# Mutating a minibinder against DNA polymerase III subunit psi

The target is DNA polymerase III subunit psi from Chitinophagaceae.

Target sequence: MTDFPRILNTEIIDTEIDIFWQNDHIAMPDMSPRKVLIVTTQHNENSAEQAQLNKIINACKLTAEQYNIIQVATGKQVAWHQIKNTIQPENVLLFGVHPNQLGVSALFRLNSINHFDGAKWIPTLSLQELEQQPQAKKDLWSNALKPIFADQQ

Starting binder: SEEYLSKIREIDAALKEVKRNGKKYLNVIVAFVRDNEYYSFEALAETSKKLSELSKEEILELAEEGAKKRFKDPKKVEIFMYVLRKVLEEL

Folding the sequences together gives this model.
């Protein structure tokens, strides 16, 4: 094993950055700038996933005017720079969506507040996985969501 | 500032070769903890060389060029370079 360079166990990005130039997959026709962006895997409005998300939204005391939701289907990508330029979120919550699906190579820790490119990023498990893992949901709340949305600074 | 940098902990970095629009880049990512919060910065620097062909000094020069293009705030460039330099010194 070589000792140079010190490289984290991250994927080598061998694709071009075409997702920044090819992001025509997600329409944002009704999205205005809002402070919170929620990014999830694809699910139906009446799903258990949506019910779980609604509980999290309520726990964070977010009203509909404070967040946008984007669903990213498996194997699809959407460019962060387009999102940033269009809706300028201050908080980005990723439920089961890897940052590389947004063209982001930043090094994030799960269920934690990560500062990147002018926003706070909170990557976590999918909504389905969170329903099945109460400890992960508690970690998400205590380490990230409570400090941002419930605790005062 | 020097006070900000003195509180930086748990530094880390990654270097990735990427190709965009027919051009080759080194993607330089740094991460660290400060005040129990995680931070990550990334920047691209155009280079025709492979990572295996770059010395530590060349990596630092490329990273600074990329950071100056990426970050308008010179304090962010300073933080980025501080973390990268420290990680490379540990190697």
């Amino acid at each position: 094993m070589t000792d140079f360079p010190r490289i984290l166990n991250t994927e080598i990005i061998d694709t071009e950055i075409d997702i920044f130039w090819q992001n025509d997959h997600i329409a944002m026709p009704d999205m205005s700038p809002r402070k919170v962006l929620i990014v999830t895997t694809q699910h139906n409005e009446n799903s258990a996933e949506q019910a779980q998300l609604n509980k999290i939204i309520n726990a964070c005391k977010l009203t509909a005017e404070q967040y946008n939701i984007i669903q990213v289907a498996t194997g699809k990508q959407v460019a962060w720079h387009q999102i940033k330029n269009t809706i300028q979120p201050e908080n980005v919550l990723l439920f089961g969506v890897h940052p590389n699906q947004l063209g982001v190579s930043a090094l994030f820790r799960l269920n934690s507040i990560n500062h990147f490119d002018g926003a706070k990023w909170i990557p976590t498990l999918s909504l389905q996985e969170l329903e099945q893992q109460p400890q992960a949901k508690k970690d998400l709340w205590s380490n990230a969501l409570k400090p941002i949305f419930a605790d005062q600074q | 500032s020097e006070e900000y940098l003195s509180k930086i902990r748990e530094i880390d970095a990654a270097l990735k070769e990427v190709k965009r629009n027919g051009k080759k880049y080194l993607n330089v990512i740094v991460a660290f903890v400060r005040d129990n919060e995680y931070y990550s910065f990334e920047a691209l620097a155009e280079t025709s060389k492979k990572l295996s062909e770059l010395s530590k000094e060349e990596i630092l020069e490329l990273a600074e060029e990329g950071a100056k293009k990426r970050f308008k705030d010179p304090k962010k460039v300073e933080i980025f370079m501080y973390v990268l330099r420290k990680v490379l010194e540990e190697l």

All structures and binding effects here are computed, not measured.

Trial 1. Tyr38Arg + Glu90Arg changes two contacts. Tyr38, on the binder's third strand, hydrogen-bonds to target Arg109 and lies against Ser112 and Asn114, while helical Glu90 forms a salt bridge with target Arg6. The variant is dropped, with far weaker predicted binding. No reliable pose emerges, plausibly because both new arginines would face target arginines.

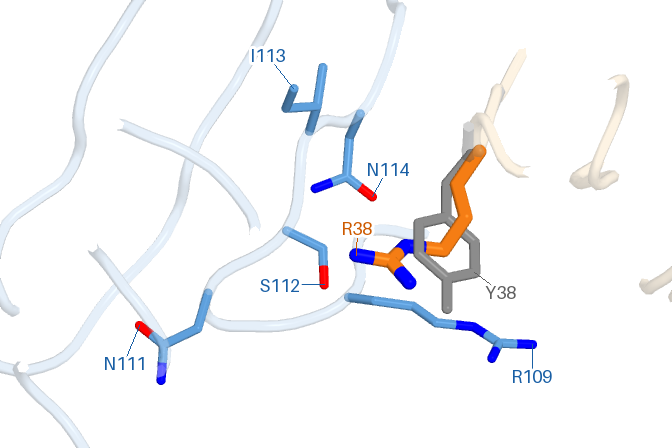
Tyr38Arg near target Arg109, Ser112 and Asn114, with the old side chain gray, the new one orange and target residues blue. Here and below, any dashes link polar atoms that lie close in one sampled model; the discussion ignores those that don't recur across predictions.

Trial 2. In Ile29Tyr + Glu42Lys, the second-strand isoleucine rests on the target's Ser105–Leu107 loop, and the third-strand glutamate hydrogen-bonds to the Ser105 backbone. Modelled binding moves sharply downward. Both replacements keep these contacts, but the binder shifts and its Ser40 leaves target Ala106. Added bulk or reversed charge could be responsible.

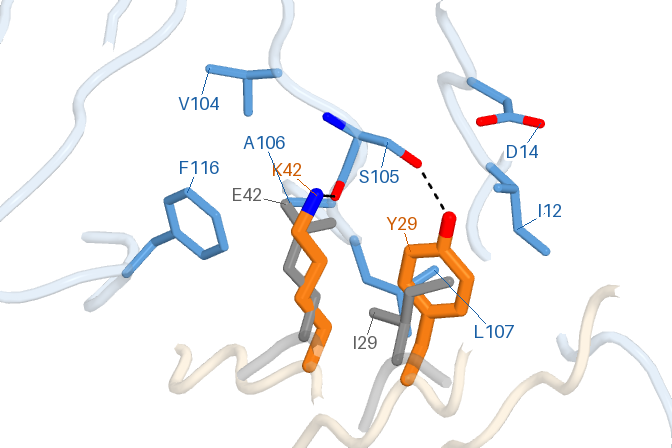
Ile29Tyr + Glu42Lys with target Ser105, Ala106, Leu107 and Phe116.

Trial 3. Consider Lys16Asn + Ser40Asn. First-strand Lys16 only grazes the target, whereas third-strand Ser40 fits against target Ala106 and Phe108 and hydrogen-bonds to the Leu107 backbone. Predicted binding worsens greatly. The complex cannot be placed with confidence, perhaps because asparagine is too large for the serine's niche.

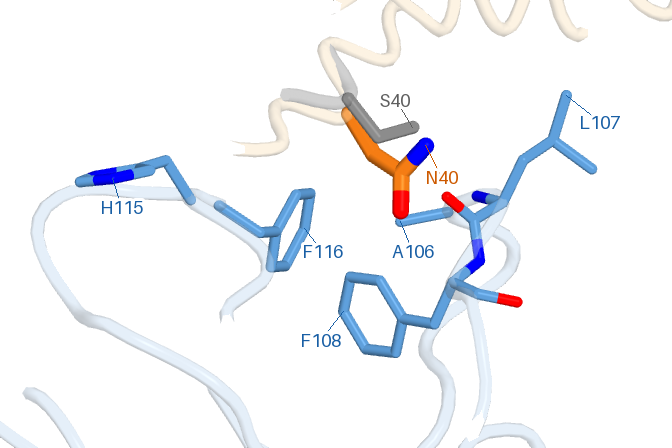
Ser40Asn, overlaid on the earlier pose, beside target Ala106, Leu107 and Phe108.

Trial 4. Ala13Asp + Ile29Asn alters a first-strand alanine that brushes target Arg6–Leu8 and Leu107, and the isoleucine covering Ser105–Leu107. With these introduced, computed binding is severely weakened. No dependable pose remains, and polar groups probably suit the nearby leucines poorly.

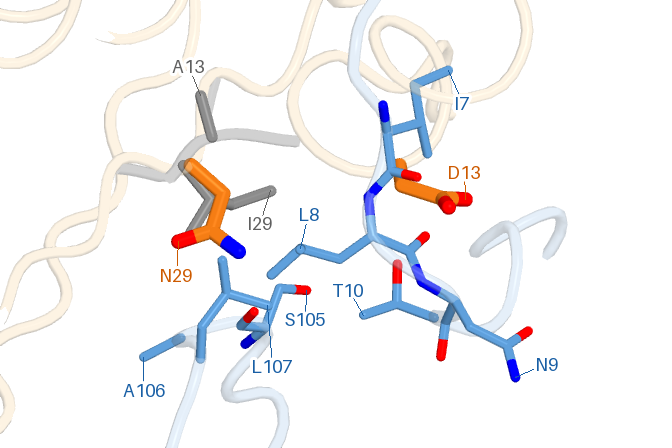
Ala13Asp + Ile29Asn, overlaid on the earlier pose, near target Leu8 and Ser105–Leu107.

Trial 5. Val18Tyr + Tyr38Phe enlarges a first-strand residue with no stable contact and removes the hydroxyl that bonds to target Arg109. This variant is set aside, as it is predicted to bind worse. Tyr18 gains a hydrogen bond to target Ser105, but Phe38 loses the Arg109 bond and the backbone pairing with Ile113. The ring may need a polar anchor.

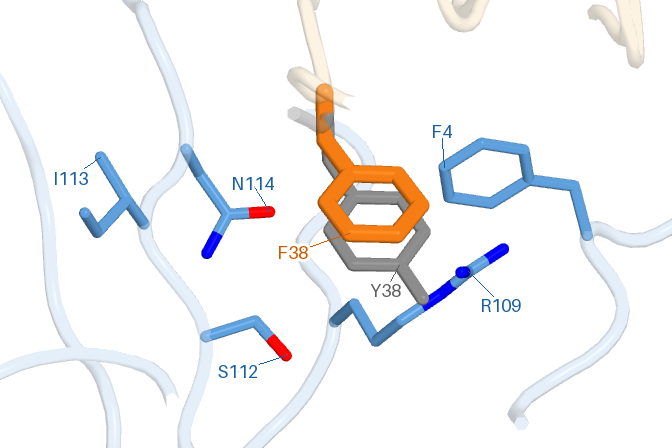
Tyr38Phe beside target Arg109, Ile113 and Asn114.

Trial 6. Val87Gln + Leu88Ile lies in the binder's last helix, where Val87 skims target Arg6 and Leu88 has no lasting partner. Per the model, binding falls steeply. Gln87 settles on target Phe4 and Pro5, but the pose changes and binder Ile29 and Ala31 both leave target Leu107, apparently a poor exchange.

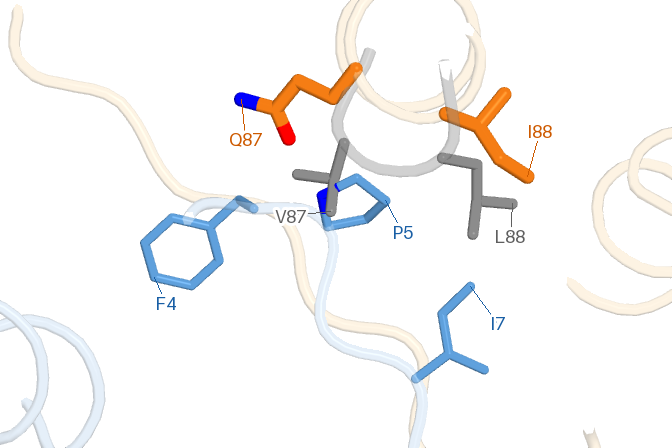
Val87Gln + Leu88Ile in the new pose, with target Phe4, Pro5 and Ile7.

Trial 7. Take Ile29Phe + Glu37Asp, which replaces the isoleucine on target Ser105–Leu107 and shortens a third-strand glutamate bonded to target His115. Binding is expected to be much worse. There is no trustworthy pose. Phenylalanine keeps the hydrophobicity, so shape may matter at 29, though aspartate could also fall short of His115.

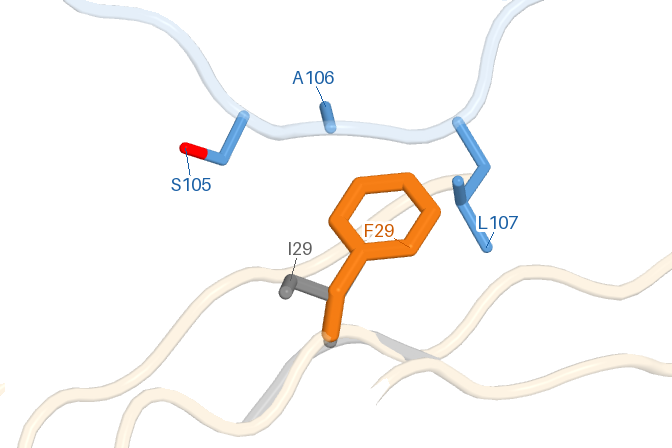
Ile29Phe, overlaid on the earlier pose, against target Ser105–Leu107.

Trial 8. Asp12Glu + Asn27Leu changes a first-strand aspartate paired with target Arg6 and a second-strand asparagine at the edge of Ser105. Predicted binding improves, making this the best design so far. Glu12 reaches both target Arg6 and Arg109 and rests on Leu107, while Leu27 stays peripheral. The pose adjusts, pairing binder Ile11 with the Arg6 backbone and breaking Glu90's salt bridge. The longer acid is the likelier contributor, though it is not tested alone.

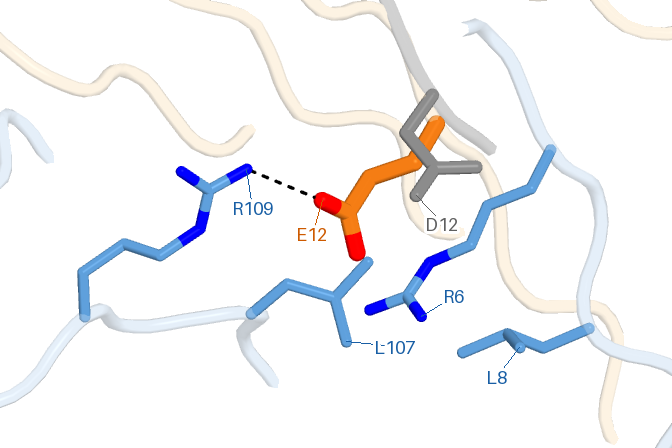
Asp12Glu among target Arg6, Leu107 and Arg109.

Trial 9. Glu12Gly + Asn21Arg removes the acid spanning those two arginines and changes a loop residue just touching target Gln22. The variant is discarded, with modelled binding far worse. The binder shifts, Gly12 merely brushes target Leu8–Thr10, and Arg21 finds no partner. Lost salt bridges and a more flexible strand are both plausible causes.

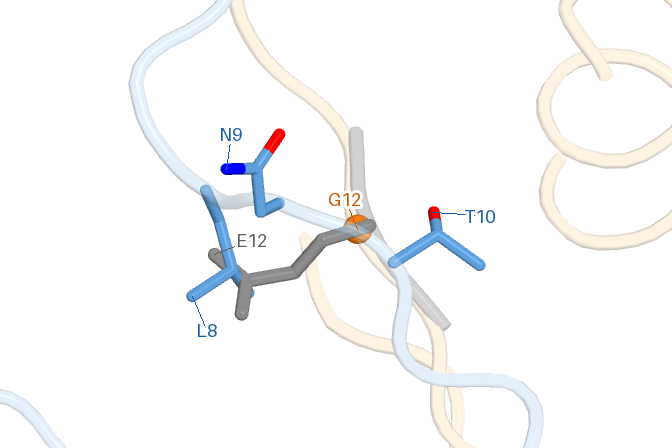
Glu12Gly in the new pose, near target Leu8, Asn9 and Thr10.

Trial 10. In Ala14Glu + Tyr38Trp, the first-strand alanine lightly touches target Leu8 and Leu107, and the tyrosine lies on Arg109, Ser112 and Asn114. Computed binding moves upward, and this becomes the best design so far. Glu14 pairs with target Arg6, and Trp38 hydrogen-bonds to the Leu107 backbone, with both resting on Leu107. The pose shifts, costing Glu12 its Arg109 bridge but bringing binder Leu44 onto target Ile19. The indole may offer both a broader surface and a polar anchor, although either mutation could carry the gain.

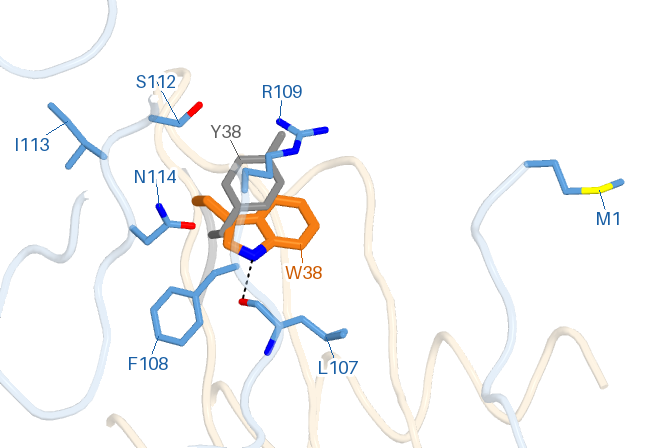
Tyr38Trp with target Leu107, Arg109 and Asn114.

Trial 11. Consider Ile11Val + Val33Glu, at a loop residue grazing target Thr2 and Asp3 and a second-strand residue grazing Arg109. Predicted binding is about the same, so neither is kept. Neither new residue holds a contact. In a shifted pose, Glu12 regains target Arg109 while Trp38 leaves Leu107 and Glu42 loses its Ser105 bond, changes that may offset each other.

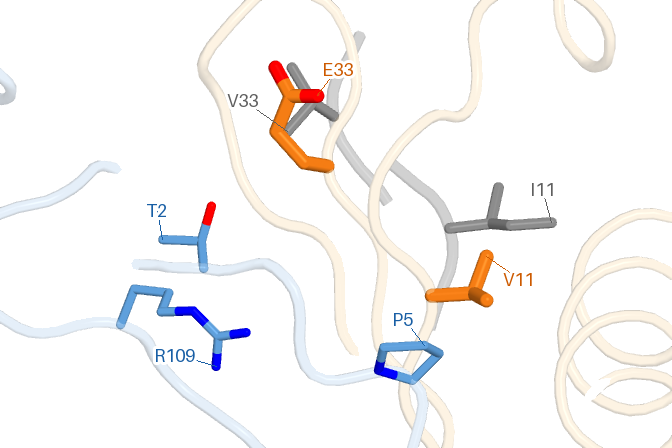
Ile11Val + Val33Glu near target Thr2, Pro5 and Arg109.

Trial 12. Val18Trp + Glu42Trp replaces a valine now on target Phe20 and the glutamate now bonded to the Ser105 and Ala106 backbone. Modelled binding is greatly weakened. Trp18 still meets Phe20, and Trp42 lies on target Ser105 and Phe116 without those hydrogen bonds. Extra surface seems no substitute for the carboxylate.

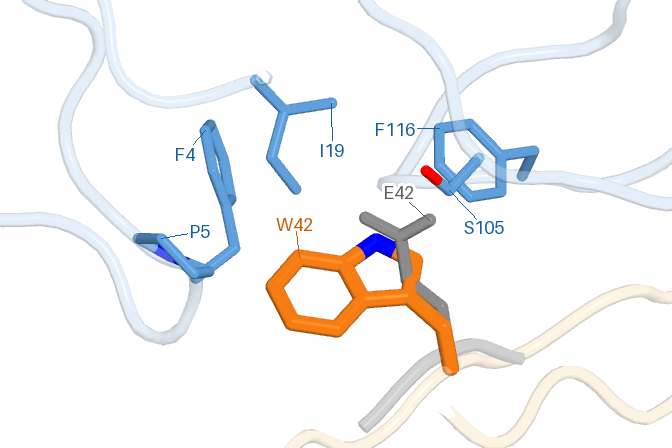
Glu42Trp in the variant's pose, beside target Ser105 and Phe116.

Trial 13. Leu44Ile + Glu89Ala changes a third-strand leucine on target Ile19 and Phe20, plus a helical glutamate with no partner. The variant brings no predicted gain or loss and is not retained. Ile44 keeps Phe20, suggesting that a similar aliphatic residue suffices. Binder Glu14 loses its bridge to target Arg6 at no evident net cost.

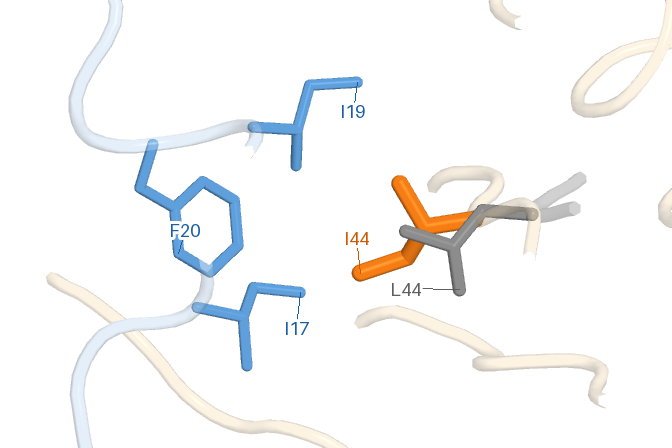
Leu44Ile beside target Ile19 and Phe20.

Trial 14. Asn36Asp + Ala63Gly affects a loop and the second helix, at positions without persistent target contacts. Per the model, binding moves neither up nor down, and the best design so far stands. Both remain off the interface, which probably explains the tolerance, although Glu14's bridge lapses again.

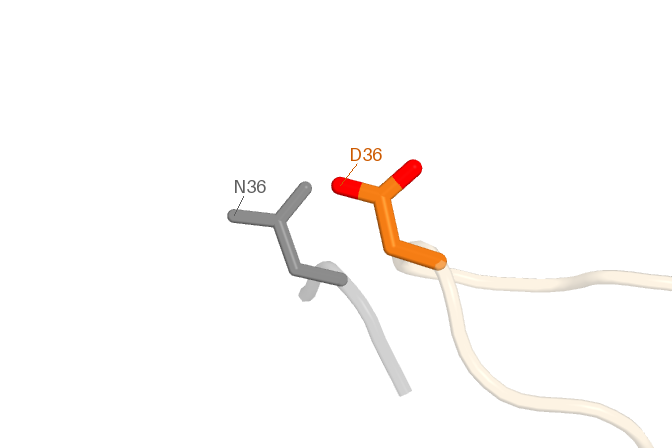
Asn36Asp, with no target residue close enough to draw.

Trial 15. Take Ala31Phe + Leu44Trp, which enlarges a second-strand alanine on target Leu107 and the leucine on Ile19 and Phe20. Predicted binding worsens markedly. Phe31 still touches Leu107, but Trp44 loses its patch, and binder Glu10 and Glu14 lose their bridges to target Arg109 and Arg6. One or both rings may be too bulky.

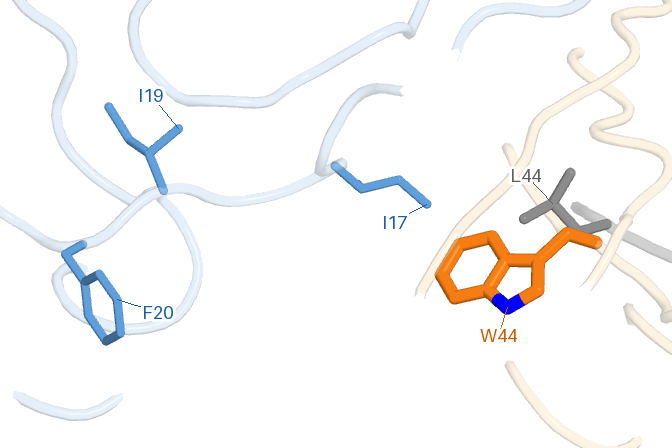
Leu44Trp near target Ile17, Ile19 and Phe20.

Trial 16. Glu42Gln + Glu90Leu neutralizes the acid bonded to the target's Ser105–Ala106 backbone and another that no longer has a partner. Computed binding is much weakened. Gln42 stays on target Phe116 but loses both hydrogen bonds, Trp38 slips off Leu107, and Leu90 adds no contact. Since glutamine is nearly the same size, this suggests that the charge at 42 matters.

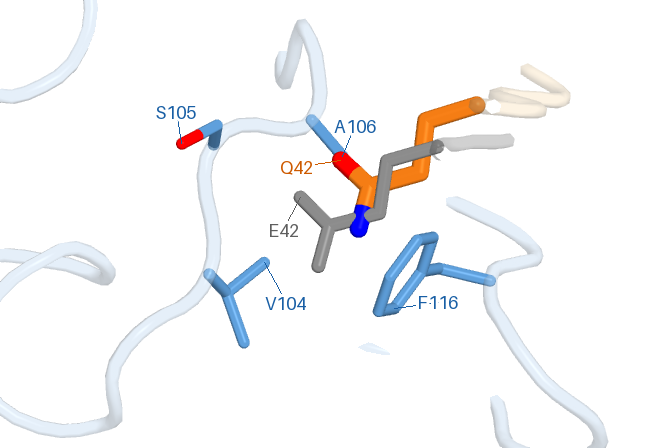
Glu42Gln with target Ser105, Ala106 and Phe116.

Trial 17. Lys19Ser + Glu90Tyr changes a first-strand lysine skimming target Glu11 and Asp14, and the same unpaired glutamate. The variant is predicted to bind worse and is dropped. Ser19 stays marginal and Tyr90 reaches target Phe4 and Pro5, but the pose shifts and Glu42 loses both backbone bonds. As in trial 6, a new grip there may displace the central contacts.

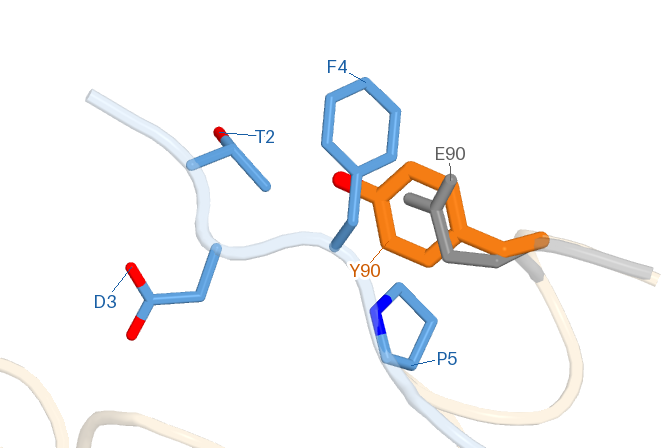
Glu90Tyr in the new pose, with target Phe4 and Pro5.

The best design overall comes from trial 10 and carries Asp12Glu + Ala14Glu + Asn27Leu + Tyr38Trp. It has a confidently modelled interface and is predicted to bind far better than the starting binder.

Final binder: SEEYLSKIREIEAELKEVKRNGKKYLLVIVAFVRDNEWYSFEALAETSKKLSELSKEEILELAEEGAKKRFKDPKKVEIFMYVLRKVLEEL

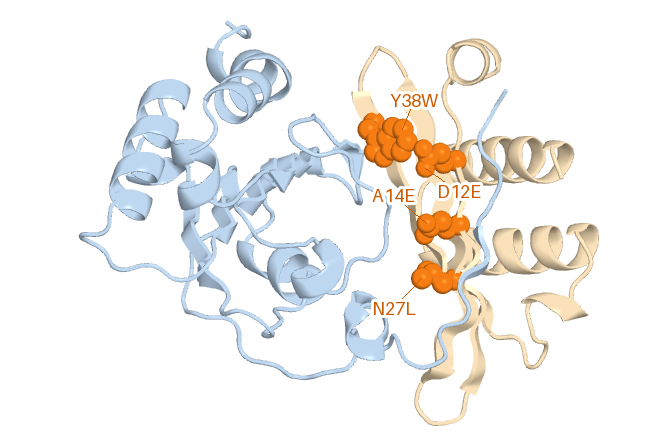
The final complex, with the target pale blue, the binder pale orange and the mutated side chains as orange spheres.

The predictions favor a binder whose third strand pairs with the backbone of target Ile113 and His115 while its side chains enclose the Ser105–Arg109 loop. That means a hydrogen-bonding aromatic at binder position 38, a small serine at 40, glutamate at 42, and isoleucine and alanine at 29 and 31 against target Leu107. Glutamates at 10, 12 and 14 suit target Arg6 and Arg109, though individual bridges come and go, and leucine or isoleucine at 44 suits target Phe20.

The predictions disfavor positive charge facing those arginines, loss of the acid at 12 or 42, polar residues at 29, large rings at 29, 31 or 44, and contacts with target Phe4 and Pro5 gained at the central loop's expense. Because every trial pairs two mutations, these preferences remain inferences.